# A Minibinder Against a Dendrobium HMA Domain

The target is a protein from the orchid Dendrobium that contains an HMA (heavy-metal-associated) domain. Its binding site combines a strand running from D68 to P74, a helix bearing L53, I54, T57 and R61, and nearby residues including M1, Q3 and M76.

Target sequence: MKQKITIKVQTNCDKGLIRNTMHSISSFKGVESIAVEGEDKDHFIIIGDGIDLIKLTKSLRKKFGHADILTVEPIMNQNDEISALMNDEENLENGF

Starting binder, 63 residues: MSRAERAARRIARLLREATGEDYTVELVTEDGRPVADDDDVDAILKAFEENGTVLYAWVELRR

Here is the predicted structure of the unmutated complex.
């Protein structure tokens, strides 16, 4: 079952750190897509299946000093909701 | 307290131990209804305890 994980980090809009972090998250088992949102680029939206939430949180805390899971939501197995969220991310890893 | 509610509280406790934050956890199916099958509840809890994965659950940070 796929899920959408929203994580908020404490960042100073360091684009290099954000890019490195997106690469690191994409190598986690089960991650299908990643988006960065928020005015300060401090929200990571991660979609996947079977993701280790504890390991993910600890990895982000190591990079940003502070990271909290805000929500984990089950995703219905429908393409349109996931596709709409992922249009800009098709060029990442494991795109459709 | 149902088995699903006990499992949800255990997941929240484990998340608090791992992250230091309090969470609200509710075991739900894909359509948002509570998980009612005890075997499914046990499988969900086992997946979280063994692999850190949250299946069939809604999780929200409590402020």
């Amino acid at each position: 079952m796929k899920q959408k994980i929203t994580i908020k980090v404490q960042t100073n809009c360091d684009k290099g750190l954000i890019r490195n972090t997106m690469h690191s998250i994409s190598s986690f088992k089960g991650v299908e897509s990643i988006a960065v949102e928020g005015e300060d680029k401090d929200h990571f939206i991660i979609i996947g299946d079977g993701i280790d939430l504890i390991k993910l949180t600890k990895s982000l805390r190591k990079k940003f000093g502070h990271a909290d899971i805000l929500t984990v939501e089950p995703i219905m197995n429908q393409n349109d909701e996931i596709s709409a969220l992922m249009n800009d991310e098709e060029n990442l890893e494991n795109g459709f | 307290m149902s088995r699903a509610e006990r499992a949800a509280r255990r997941i929240a406790r484990l998340l608090r131990e791992a992250t230091g934050e309090d969470y609200t956890v509710e075991l739900v199916t894909e359509d948002g209804r509570p998980v009612a099958d005890d075997d499914d509840v046990d499988a969900i809890l086992k997946a979280f305890e063994e692999n850190g994965t949250v299946l069939y659950a809604w999780v929200e940070l409590r402020r």

All structures here are computed, and changes in binding reflect a prediction model's assessment of each interface rather than measurements. Each trial edits the baseline, the best design so far.

## The paired strands and their surroundings

In the starting model, binder residues 59 and 61 form backbone hydrogen bonds with target V72 and L70, pairing strand with strand.

Trial 1 combines V41A, L55P and L61R, and the modelled interaction gets much stronger. Binder R61 keeps leucine's backbone bond and packing with target L70, while its positive tip adds a salt bridge to target D68. Binder P55 only grazes target Q3, though proline may stiffen its loop, and position 41 makes no lasting contact. Binder W58 also gains packing against target P74. The credit cannot be divided here, and all three edits enter the baseline.

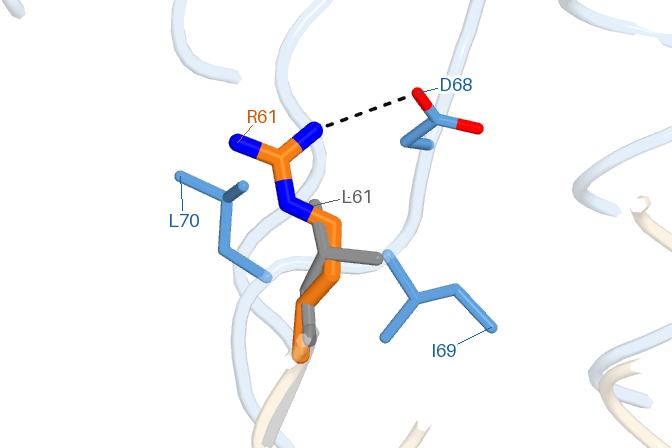
Binder L61R beside target D68, I69 and L70, with the old side chain gray, the new one orange and target residues blue. Each close-up shows one of several predicted models, with close polar atoms joined by dashes; some don't hold up in repeat predictions, and the text doesn't count them.

Trial 2, Y23A with G32R, underperforms badly in silico, leaving no reliable placement for the binder. Binder Y23 lies against target I69 and hydrogen-bonds to its backbone, and alanine has neither the ring nor the hydroxyl for this. Arginine also adds bulk to a loop that skims target M76, so either edit could be responsible.

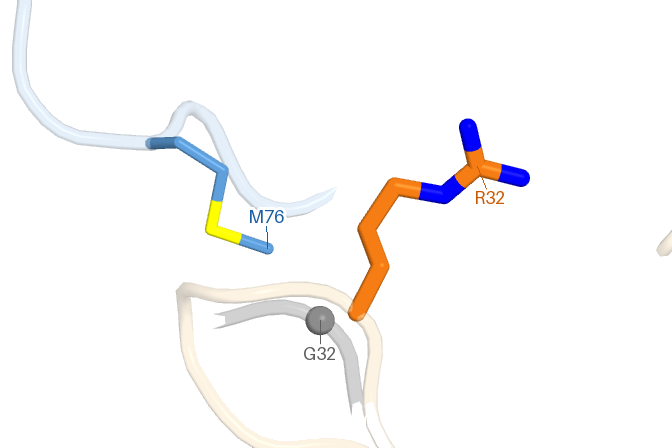
Binder G32R near target M76, with the variant laid onto the baseline pose.

Trial 3 makes V54A and W58Y, which together are expected to help. Binder A54 retains the backbone bond to target Q3 but gives up valine's packing against target L53 and V72. In the binder's second strand, Y58 covers target E73 and P74 as tryptophan did, so a smaller ring appears sufficient. The contacts do not explain the gain. Both edits are kept.

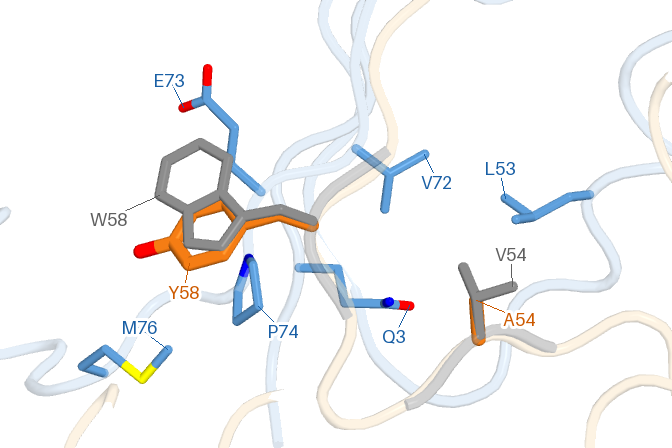
Binder W58Y and V54A with target Q3, L53, V72, E73, P74 and M76.

With L15W and E21Y in trial 4, the binder is far less likely to bind, by the model, and has no dependable pose. Binder E21 touches the like-charged target D68, so a neutral replacement might seem attractive. However, L15 in the binder's first helix has no steady target contact, and tryptophan there may disrupt the binder's own packing, masking any benefit.

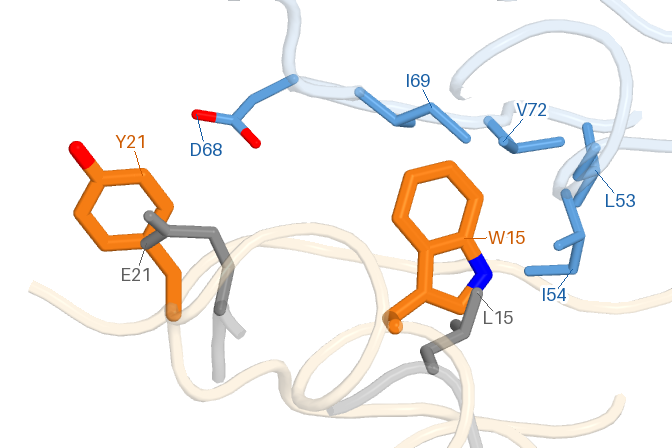
Binder L15W and E21Y, overlaid on the baseline pose, with target L53, I54, D68, I69 and V72.

Trial 5 pairs Y23W with P55F and is expected to hurt greatly; the model cannot place the binder with confidence. Tryptophan remains aromatic but cannot put a hydroxyl where tyrosine reaches the backbone of target I69. Both larger and smaller replacements at binder position 23 have now fared poorly, although each had a companion edit, here one that removes the loop proline.

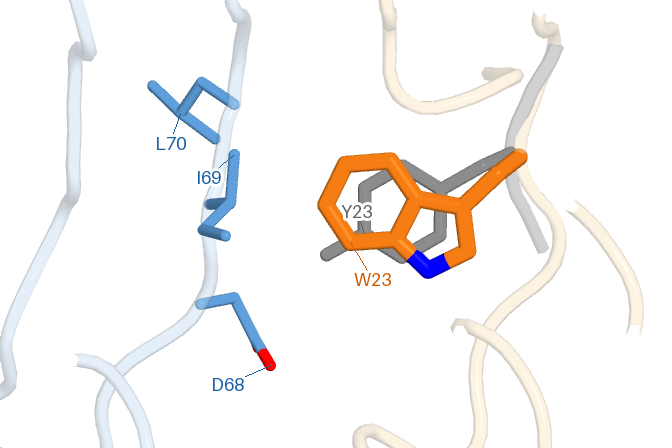
Binder Y23W beside target D68, I69 and L70, superimposed on the baseline pose.

In trial 6, Y56F, Y58L and V59P make the modelled interaction much weaker and the pose uncertain. The first two alter binder side chains resting on target M1 and on target E73 and P74, respectively. V59P is the clearest chemical suspect: proline lacks a backbone NH and fits poorly within a strand, which would threaten the pairing with target V72.

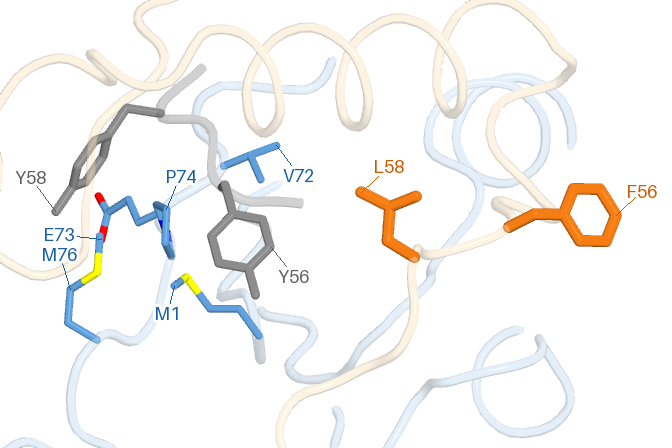
Binder Y58L and Y56F on the baseline pose, with target M1, V72, E73, P74 and M76.

Trial 7 introduces A54I and A57Y and underperforms by a wide margin in silico, with no convincing complex. Binder A54 bonds to target Q3 through its backbone, while A57 lightly touches target Q3, V72 and P74. Enlarging both may overcrowd this junction of loop and strand.

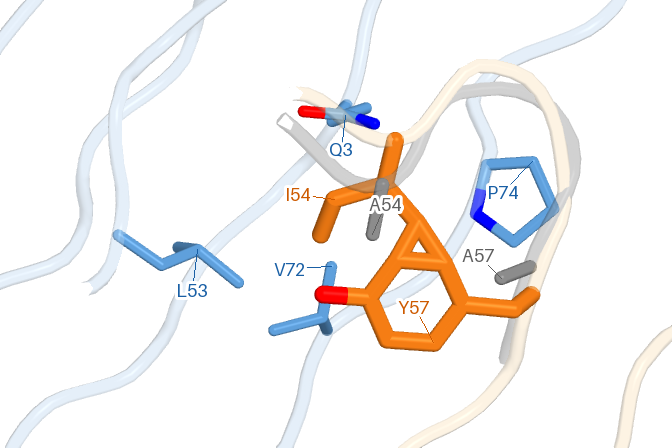
Binder A57Y and A54I among target Q3, L53, V72 and P74.

Trial 8 restores two starting residues through A54V and R61L, and the modelled interaction is essentially unchanged. Binder V54 regains its packing against target L53 and V72, while L61 loses the salt bridge to target D68 but holds the backbone bond to L70. The effects may cancel, or both may be small. Either way, the salt bridge is dispensable in this combination. The baseline keeps A54 and R61.

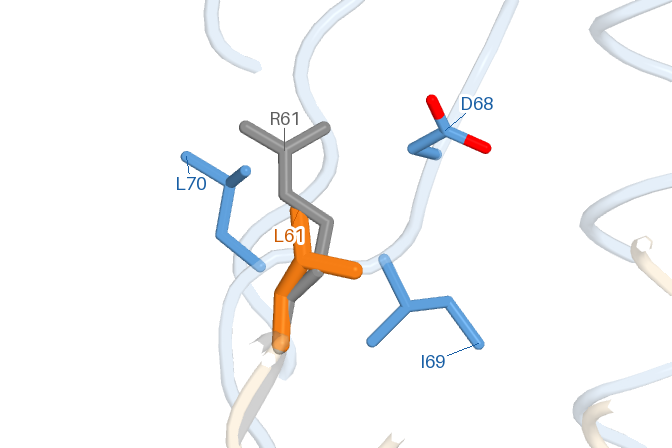
Binder R61L beside target D68, I69 and L70.

## The helix contacts and the periphery

Trial 9, with T19Q, F48V and Y58F, is much less likely to bind, by the model, which finds no trustworthy pose. Binder T19 is linked to target R61 by a backbone hydrogen bond, and binder F48 rests on target I54. Shrinking F48 could weaken both that contact and the binder's core, while Y58F removes only a hydroxyl from the ring over target E73 and P74. The cause remains unresolved.

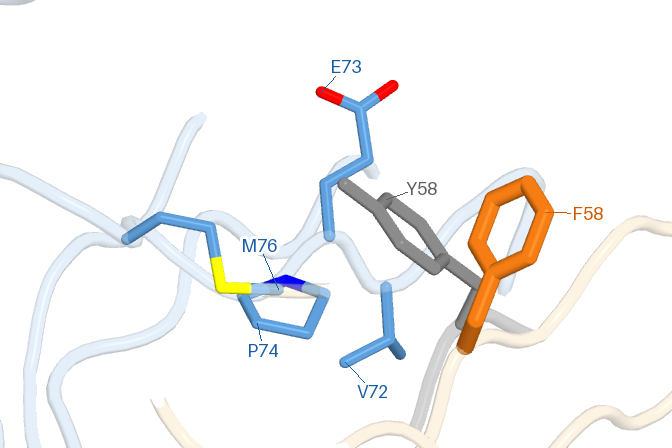
Binder Y58F, laid onto the baseline pose, with target V72, E73, P74 and M76.

Trial 10 makes T29D and R63N and outperforms the baseline in silico. Binder loop residue 29 goes from brushing target M1 and M76 to brushing only M76, and terminal residue 63 has no steady contact in either form. Both edits make the binder more negative, but no new contact accounts for the improvement. Both carry forward.

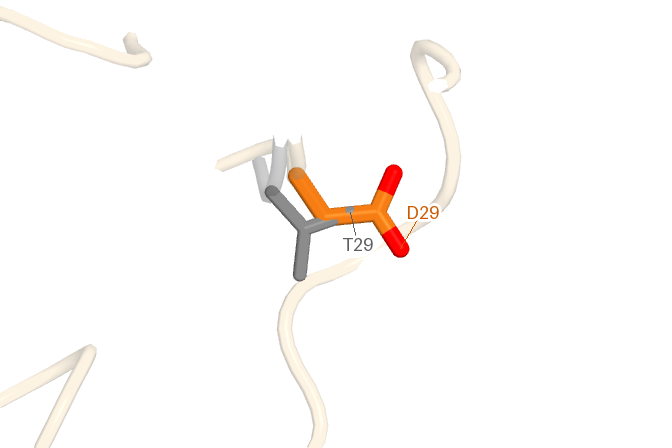
Binder T29D, with no target residue close enough to be drawn.

## The second strand and the loops

In trial 11, A57I and E60R make the modelled interaction much stronger. Binder I57 lightly touches target E73 as well as Q3, V72 and P74, and R60 stays in slight contact with target L70 and T71. The larger changes lie elsewhere. Binder T53 gains a hydrogen bond to target Q3 and packing on L53, binder T19 meets target T57, and binder F48 loses its packing on target I54. This suggests a subtle reseating of the binder, perhaps helped by isoleucine's preference for strands. Both edits join the baseline.

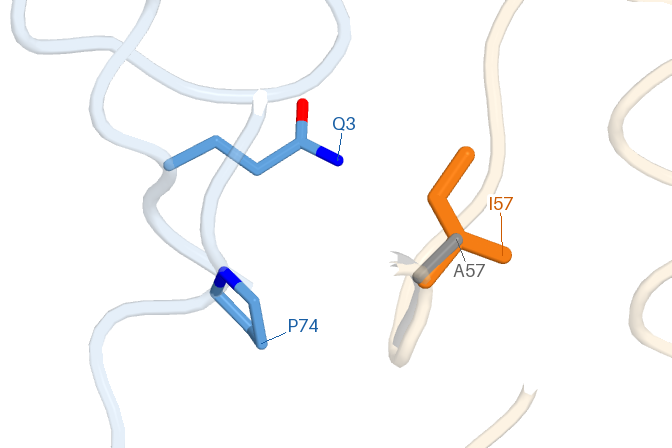
Binder A57I beside target Q3 and P74.

Trial 12 combines T53D with the reversions I57A and R60E, and is expected to hurt severely, with no reliable pose. The reversions alone would recreate the trial 10 design, which does dock, so the lost pose points to T53D. Binder T53 offers a hydroxyl for bonding with target Q3 and a methyl group for packing near target G50, I51 and L53. Aspartate probably forces a charge into this snug spot, close to the acidic target D52.

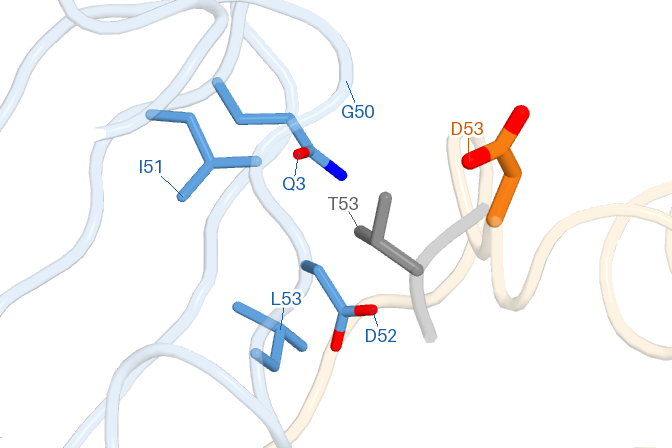
Binder T53D on the baseline pose, with target Q3, G50, I51, D52 and L53.

Trial 13 brings E30F, G52R and R61L, and the design underperforms heavily in silico, its placement uncertain. Leucine at binder position 61 was tolerated in trial 8, and binder E30 only skims target M76. Suspicion therefore falls mainly on binder G52, whose backbone bonds to that of target L53. This close approach may require glycine's small size and flexibility.

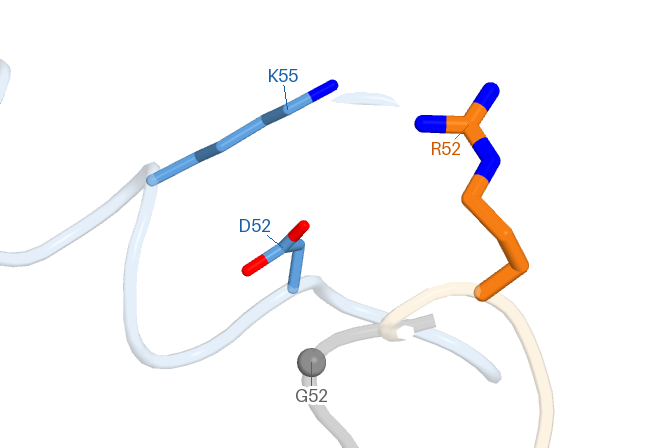
Binder G52R near target D52 and K55, overlaid on the baseline pose.

Trial 14, L14V with D29W, is far less likely to bind, by the model. The binder still docks, with helix residue 14 grazing target I54 and loop residue 29 grazing target M76, as before. Yet binder E21 loses its packing on target D68, and binder Y56 its packing on target M76. The edits may act indirectly, by shifting the binder's helix or loop.

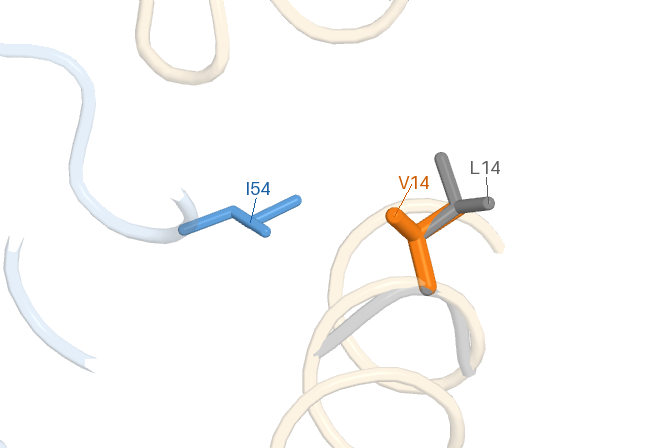
Binder L14V near target I54, with the old binder laid onto the new pose.

In trial 15, T53D and P55L leave the modelled interaction much weaker, without a credible pose. Binder P55 by now rests against target M1, so replacing it may cost something. Leucine at that position did permit docking in the starting design, however, which again implicates aspartate at binder position 53.

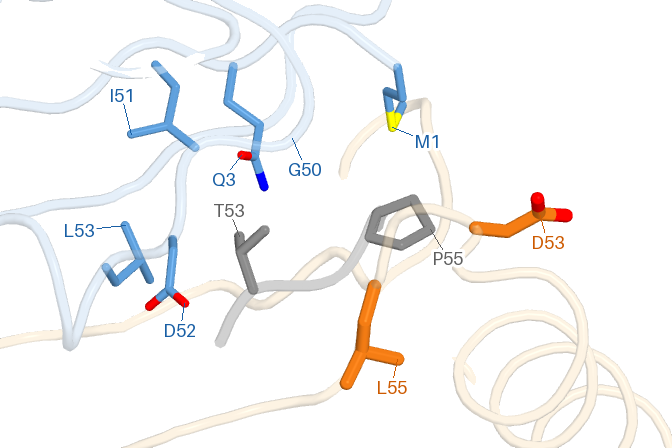
Binder T53D and P55L on the baseline pose, with target M1, Q3, G50, I51, D52 and L53.

Trial 16 makes D29E and Y56E, a pair expected to hurt substantially. Binder Y56 spans target M1 and M76, whereas glutamate reaches only M1. Binder P55 also loses M1, although binder E30 gains it, and residue 29 remains marginal. A broad ring plausibly suits the two hydrophobic methionines better than a carboxylate does.

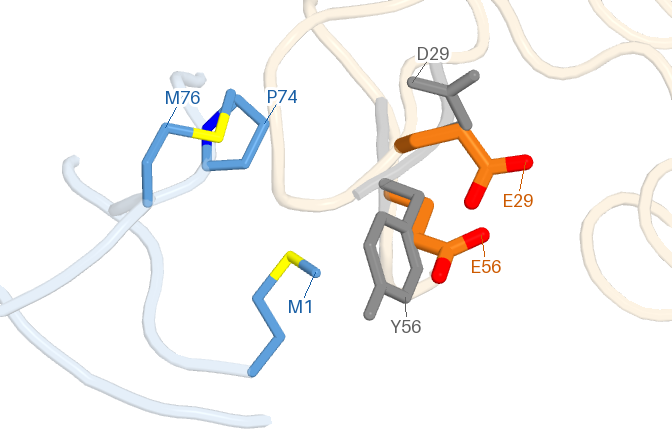
Binder Y56E and D29E with target M1, P74 and M76.

Trial 17, P55M with R61N, underperforms sharply in silico and yields no dependable complex. Methionine removes the proline's constraint on the binder loop beside target M1. Asparagine cannot form the salt bridge to target D68, but neither could the tolerated leucine. Its short, polar side chain and weaker strand preference may matter more, since both arginine and leucine pack against target L70.

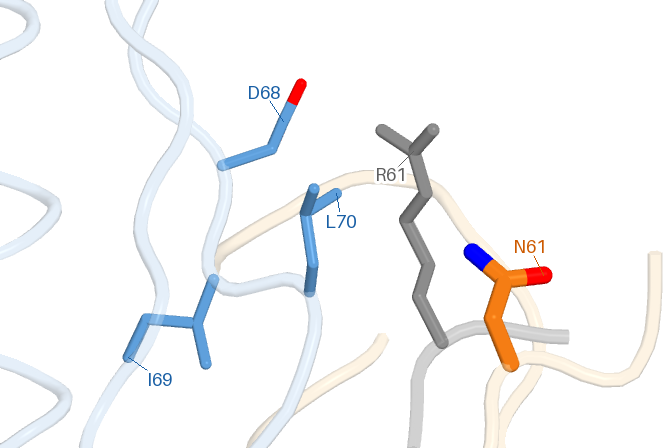
Binder R61N beside target D68, I69 and L70, superimposed on the baseline pose.

## What the target asks of a binder

The best design comes from trial 11 and carries T29D, V41A, V54A, L55P, A57I, W58Y, E60R, L61R and R63N. Its interface is modelled with confidence, and it is far more likely to bind than the starting design, by the model.

Final binder: MSRAERAARRIARLLREATGEDYTVELVDEDGRPVADDDDADAILKAFEENGTAPYIYVRRRN

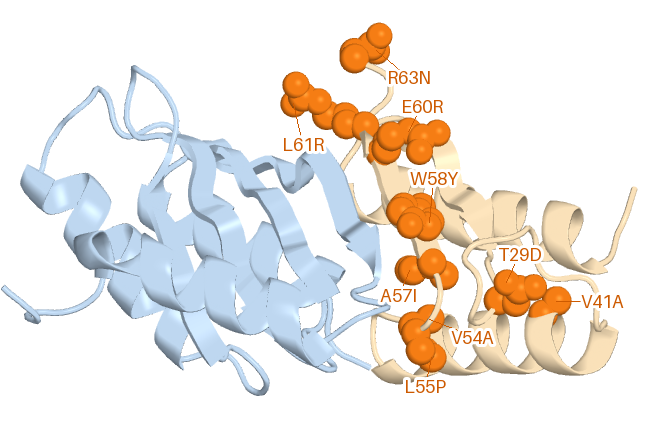
The final complex, with the target pale blue, the binder pale orange and side chains that differ from the start shown as orange spheres.

The predictions favor a binder strand paired with target L70 and V72, with valine at binder position 59 and a side chain able to pack at 61, either arginine or leucine. They favor I57 and R60 together in that strand, and aromatic binder residues around it: Y23 at target I69, Y56 across target M1 and M76, and Y58 over target E73 and P74. Binder A18 and T19 rest on the target helix.

In the binder loop leading into the strand, the preferred pattern is glycine at 52, threonine at 53, alanine or valine at 54 and proline at 55, fitted against target L53, Q3 and M1.

The clearest thing to avoid is aspartate at binder position 53. On less direct evidence, because the edits came in groups, the predictions also disfavor proline within the paired strand, a large residue at 52, added bulk at 54 and 57 together, and replacement of Y23 or Y56.